The target is a polyketide cyclase / dehydrase and lipid transport protein from Mycobacteriaceae.

Target sequence: MARGRLEHTADIAAPPEAVAAFLADLVNYEALHPMLVNVRRVPGGTDGATRYLAPHRMRRCGMPIRFTCRVELRTDGPGDIVSHTRQRPGIEMWSTVTVRPHGAGSRLREHVDITAPRLLMNTVLRDGGASHAAMWENLRRHFED

Starting binder sequence: PSAAEEALEFARRFLERAQRSEEPDEVLDSVKWFVYYFVGGGPSPEDAVELVDEVIELAEEDPEFFRELLAFFREARRRMQ

The predicted pose of the binder on its target:
Amino acid sequence: MARGRLEHTADIAAPPEAVAAFLADLVNYEALHPMLVNVRRVPGGTDGATRYLAPHRMRRCGMPIRFTCRVELRTDGPGDIVSHTRQRPGIEMWSTVTVRPHGAGSRLREHVDITAPRLLMNTVLRDGGASHAAMWENLRRHFED
Amino acid sequence: PSAAEEALEFARRFLERAQRSEEPDEVLDSVKWFVYYFVGGGPSPEDAVELVDEVIELAEEDPEFFRELLAFFREARRRMQ
């Protein structure tokens, strides 16, 4: 297994409490993430976390590909959203998103620690990085449109 | 072992898991994702072709169970030419 890391920052013209509340429910991410479809809550969350199934659909070279992430998400103090994502084969991500006051709005920071098969790590970093960058830009638009 | 040989071993384990699974479609979708992402983002073109051909050969050992997977990878193989 290999290790990787992703980091993102976004400035959002909205109160931190509103941004954090929006991000505390993975169902809301469906409006933001380019590949997510039909996110749903499922039973069995632990330690205050909510468990979700997060199906993804994408196309690669014209071929349709589907996969599902299993996500546990919780809030960890004011403005902190913590999640653990599992995806076959053997991909795991631990994410912390912090939302803090910045000027008249909010600054969001995301830190993601990743373990994945060595053969997949570069693709996970590239494609995961791009999809999360798009997600945070869409979050900004969601609040500013 | 080569990157293609490691990827084939991952695929082999997932095909076997699918045959034992109560939800084989999800495991088979993971095989599609793994192999196609590997082909698209990792190896040489030669290793990519070898992996797809080897996965097809493995799936042909139980062609009725793997019918949809075979259709997917045969189409993918055609597009690689």

All structures and effects on binding described here are computed predictions, not laboratory measurements.

## Variant 1: E26D/F34A

In the starting design, which serves as the first reference, binder E26 forms salt bridges with target R70 and R88, and F34 rests against target L120. Shortening both through E26D/F34A gives a variant that scores below the reference and is set aside. It cannot be placed reliably on the target. Lost hydrophobic contact and the shorter reach of aspartate are both possible causes.

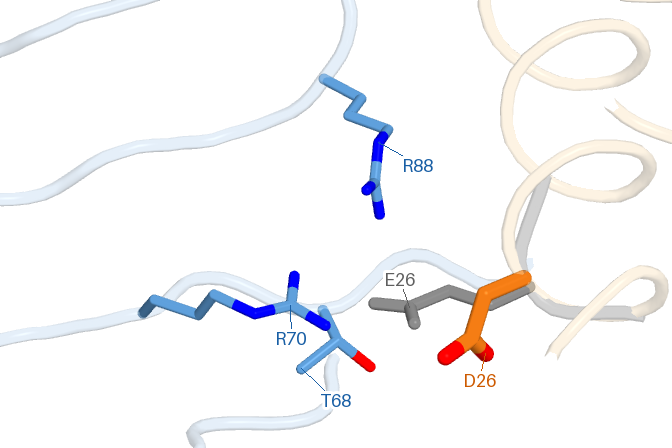
E26D overlaid on the reference pose near target T68, R70 and R88, with the old side chain gray, the new one orange and target residues blue. Throughout, dashed lines are the polar contacts of just the one model drawn; the text follows the consensus of the predictions, so the two can differ.

## Variant 2: A7I/E75V

A7I enlarges a helix 1 residue that grazes target L119, while E75V replaces a helix 4 glutamate lying against target M63. The calculation disfavors the pair, and the reference stands. No dependable pose emerges, although both new residues are β-branched and may suit their helices less well.

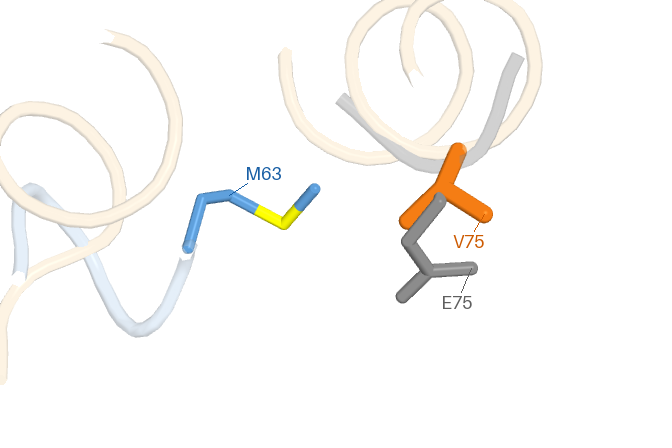
E75V overlaid on the reference pose beside target M63.

## Variant 3: R17E

R17E reverses the charge of a helix 1 arginine that sits close to target R88. The variant scores far above the reference and replaces it. E17 forms a salt bridge with R88, and binder W33 gains contact with target Q87. Turning repulsion into attraction probably explains the gain.

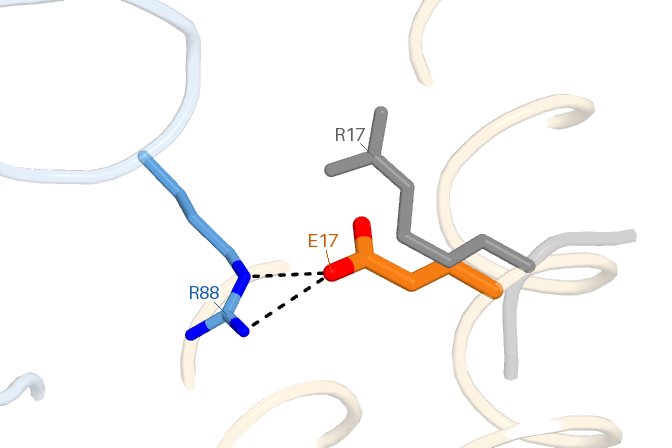
R17E beside target R88.

## Variant 4: W33L/F34R

W33L/F34R removes adjacent aromatic rings from helix 2. W33 contacts target I65, F67, Q87, I91 and L120, and F34 meets target P89, L119 and L120. The variant is strongly disfavored by the calculation and is dropped. Its placement is uncertain, but a smaller side chain next to a new charge would plausibly fit this largely nonpolar surface poorly.

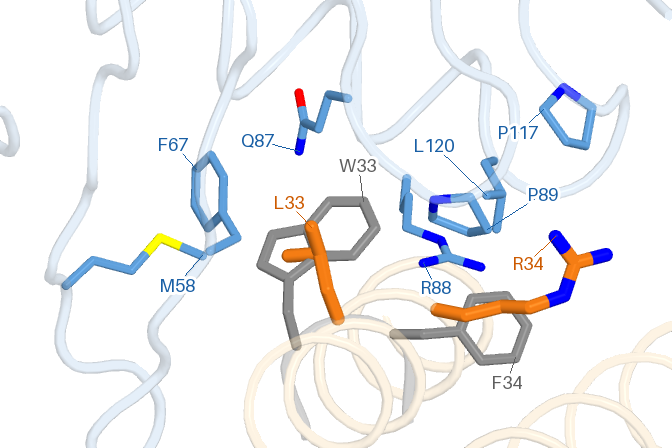
W33L/F34R with target M58, F67, Q87, R88, P89, P117 and L120.

## Variant 5: Y36V/Y37S

Further along helix 2, Y36 lies against target R60, C61, M63 and I65, while Y37 contacts target M58 and T123 and hydrogen-bonds to D127. With Y36V/Y37S, the design scores above the reference, and both mutations are carried forward. V36 still meets R60 and C61, whereas S37 only brushes target R60, L120 and T123. These reduced contacts do not explain the improvement.

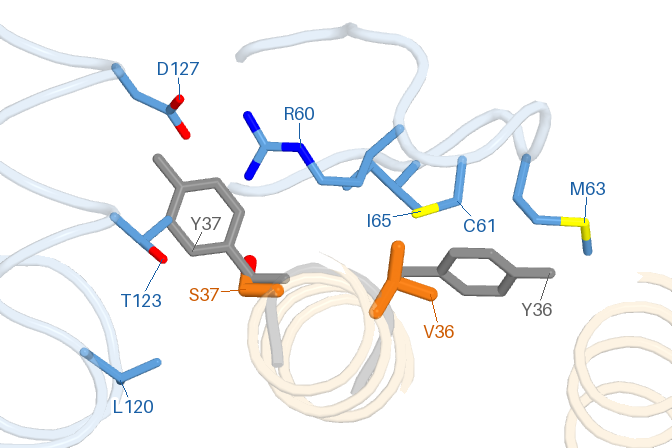
Y36V/Y37S with target R60, C61, M63, I65, L120, T123 and D127.

## Variant 6: F10I

F10I replaces a helix 1 ring that touches target P89 and P117. The calculation favors this variant, which becomes the reference. I10 keeps the contact with P89 alone. A compact hydrophobic residue may sit more comfortably there, though no new interaction accounts for the result.

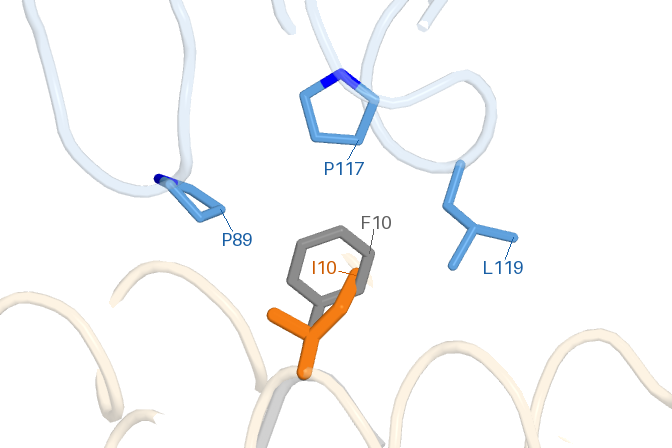
F10I near target P89, P117 and L119.

## Variant 7: A3D/A76F

Binder A3 in helix 1 and A76 in helix 4 make only glancing contact with target L119 and M63, respectively. A3D/A76F scores above the reference and is adopted. D3 and binder E6 now lean on L119, and F76 covers target C61 and M63. Elsewhere, binder F34 leaves target P89, and binder R79 approaches the like-charged target R59. The added packing probably outweighs these costs, although neither mutation is tested alone.

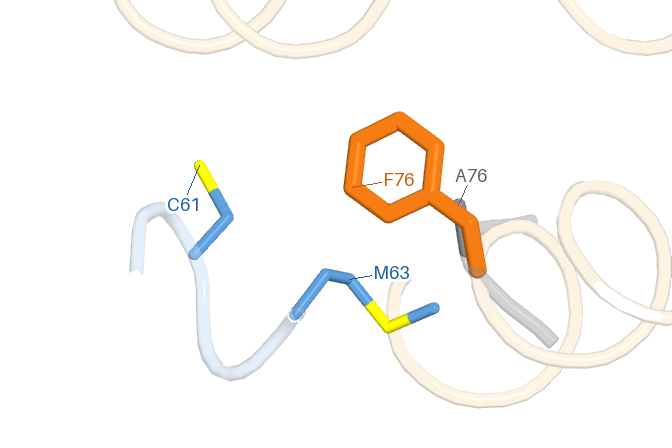
A76F beside target C61 and M63.

## Variant 8: E6W/K32M

E6W/K32M alters the glutamate resting on target L119 and a helix 2 lysine close to target R66. The variant scores about level with the reference and is not retained. W6 spreads over target P117, L119 and L120, and M32 skims target I65. Neither the wider hydrophobic contact nor the removal of a like charge yields an evident net benefit.

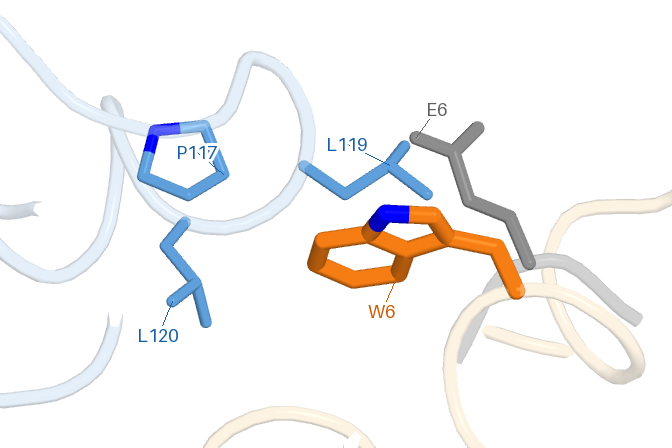
E6W with target P117, L119 and L120.

## Variant 9: F76R

F76R puts arginine in place of the ring covering target C61 and M63. It scores below the reference, so F76 stays. R76 reaches the same residues, which suggests that these sulfur-containing side chains prefer a nonpolar partner to a charged one.

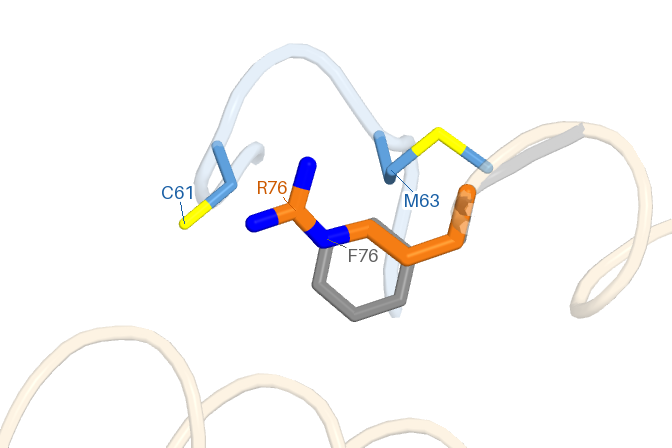
F76R beside target C61 and M63.

## Variant 10: E54G

E54G falls in helix 3, where the glutamate has no persistent contact with the target. The calculation is essentially indifferent, and the reference is kept. G54 makes no stable contact either, consistent with a position outside the interface.

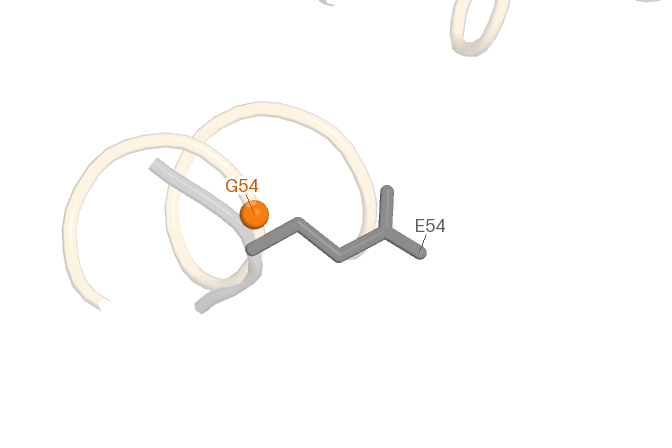
E54G, with no target residue near enough to be drawn.

## Variant 11: F38I

Binder F38, in helix 2, rests against target L119. F38I scores about the same as the reference, which remains in place. I38 touches both L119 and its neighbor L120, so an aliphatic side chain appears to serve as well as a ring here.

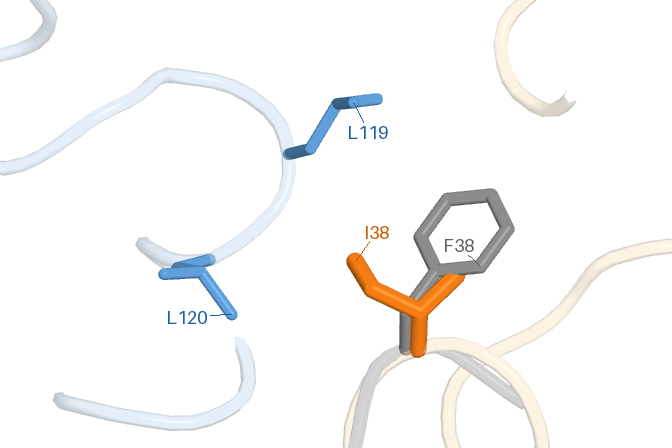
F38I beside target L119 and L120.

## Variant 12: W33K/F72V

W33K places a charge where tryptophan meets the target patch around I65, F67 and I91, and F72V shortens a helix 4 residue touching target M63 and I65. The pair scores far below the reference and is discarded. No trustworthy pose is obtained. Loss of aromatic packing is a likely cause, but it cannot be apportioned between the two sites.

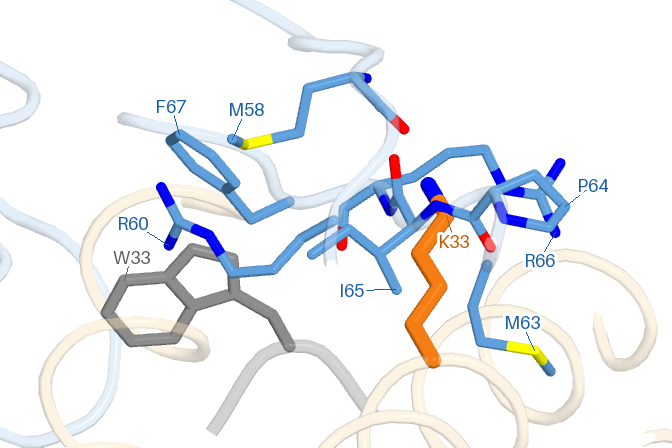
W33K overlaid on the reference pose near target M58, R60 and M63 through F67.

## Variant 13: D29N/R79Y

Binder D29 forms a salt bridge with target R66. R79, in helix 4, lies near target R59, contacts M63 and hydrogen-bonds to the backbone of G62. The calculation strongly disfavors D29N/R79Y, leaving the reference unchanged. N29 still touches R66 but cannot pair charges with it, Y79 meets only target C61, and binder E26 loses target T68. The missing salt bridge, the missing hydrogen bond or both may be responsible.

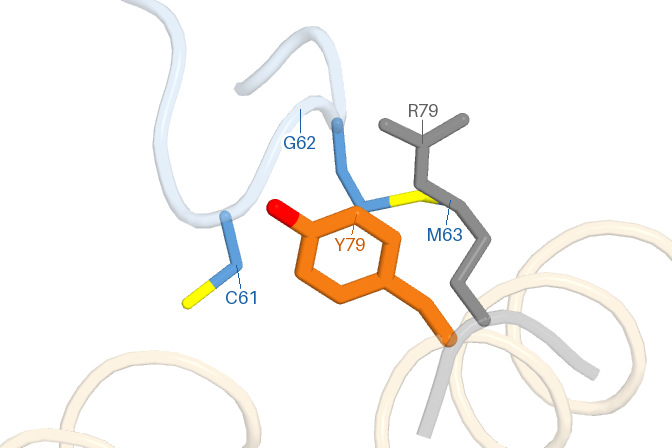
R79Y near target C61, G62 and M63.

## Variant 14: D3S

D3S removes the charge of the aspartate lying against target L119. The result is on a par with the reference, and D3 is kept. S3 scarcely reaches L119, and binder E6 also loses that contact, suggesting that this end of helix 1 contributes little.

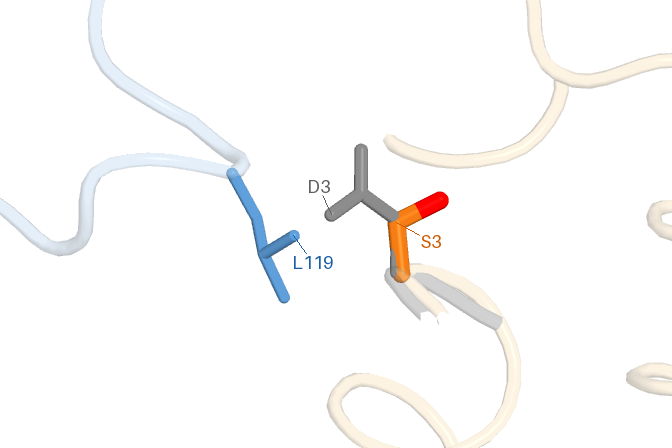
D3S beside target L119.

## Variant 15: F14H/E26F

In helix 1, F14 contacts target R88 and P89; in helix 2, E26 touches target T68 and pairs with R70 and R88. F14H/E26F is neither favored nor disfavored, so the reference holds. H14 keeps the same partners, F26 lies against target L53 and T68, and binder W33 and F34 both gain P89. New packing may offset the lost salt bridges.

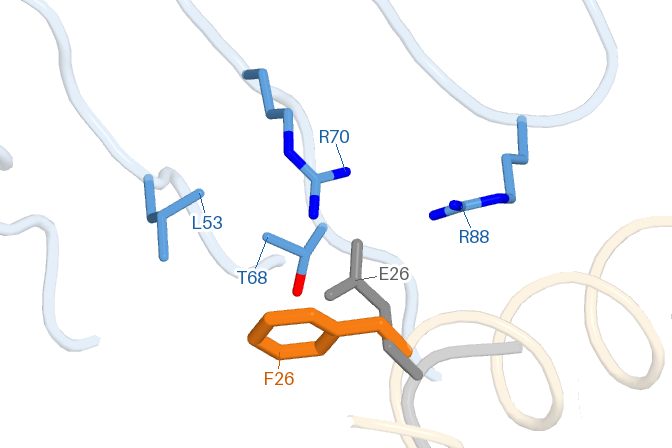
E26F with target L53, T68, R70 and R88.

## Variant 16: S37V/F76P

In the reference, binder S37 hydrogen-bonds to target R60, and F76 covers target C61 and M63. S37V/F76P scores far below it and is not carried forward. The binder shifts: V37 meets target T123, P76 has no lasting contact, and binder F72 loses target M63 and I65. Proline probably distorts helix 4, though the lost hydrogen bond may also matter.

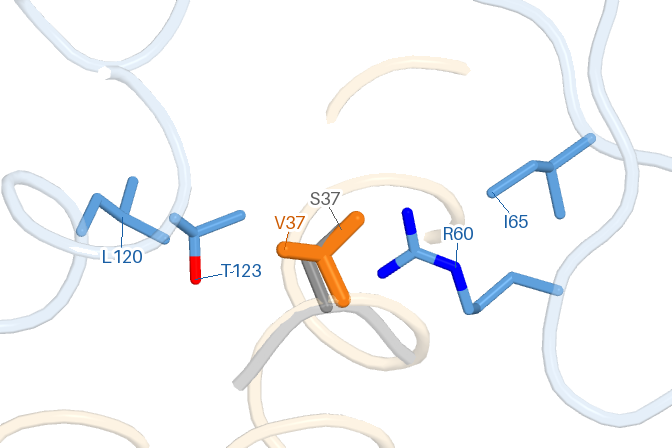
S37V near target R60, I65, L120 and T123.

## Variant 17: E26T/W33I

E26T/W33I replaces the glutamate paired with target R70 and R88 and the tryptophan on the nonpolar patch. The calculation disfavors the variant, and the reference stands. T26 touches R88 without a salt bridge, and I33 only skims target R66, F67, R88 and P89. Binder I10 and F14 lose their contacts, while S37 and G40 gain backbone hydrogen bonds with target T123 and R126. Isoleucine may be too small to anchor helix 2, but its effect is not isolated.

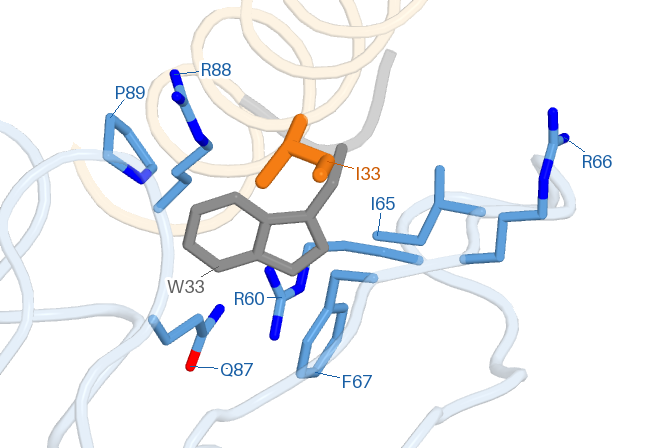
W33I with target R60, I65, R66, F67, Q87, R88 and P89.

## Variant 18: S30D/V36M

S30D/V36M changes two helix 2 residues, the serine touching target R88 and the valine against target R60, C61 and I65. It roughly ties with the reference and is not adopted. D30 adds a salt bridge to R88 and M36 extends to target M63, while binder F34 gains target P89 and F38 loses target L119. Since R88 already pairs with binder E17 and E26, another acid may add little.

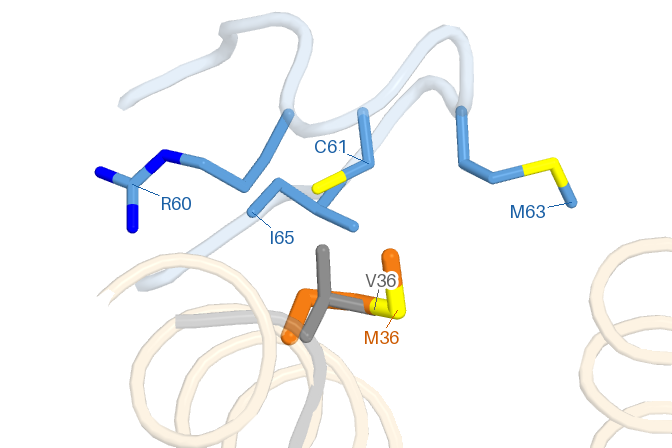
V36M with target R60, C61, M63 and I65.

## The resulting design and the target's preferences

The best design is variant 7, which carries A3D/F10I/R17E/Y36V/Y37S/A76F. It scores far above the starting binder, and its interface is predicted with confidence.

Final binder sequence: PSDAEEALEIARRFLEEAQRSEEPDEVLDSVKWFVVSFVGGGPSPEDAVELVDEVIELAEEDPEFFRELLAFFREFRRRMQ

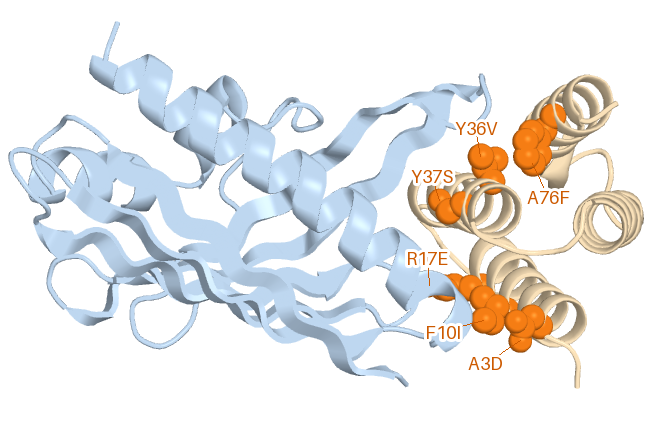
The whole final complex, with the target pale blue, the binder pale orange and side chains that differ from the start as orange spheres.

The predictions favor a binder that covers the target's nonpolar patches and offers acids to nearby arginines. On helix 2, this means a large aromatic residue at position 33 against target I65, F67 and I91, with F34 against target L120. Every variant altering either scores lower, although each carries two mutations. On helix 4, the preferred design sets F72 and F76 against target M63, and position 76 does better with phenylalanine than with arginine.

The clearest single preference is for glutamate over arginine at binder position 17, opposite target R88. Binder D29 and R79, which engage target R66 and the G62 backbone, are best retained together. Smaller residues are favored over the starting aromatics at position 10 and, jointly, at 36 and 37, while positions 3, 38 and 54 tolerate the mutations tried. The calculations argue against positive charge at 17 or 76, against stripping the central aromatic residues, and probably against proline in helix 4. Additional contacts alone do not ensure better predicted binding.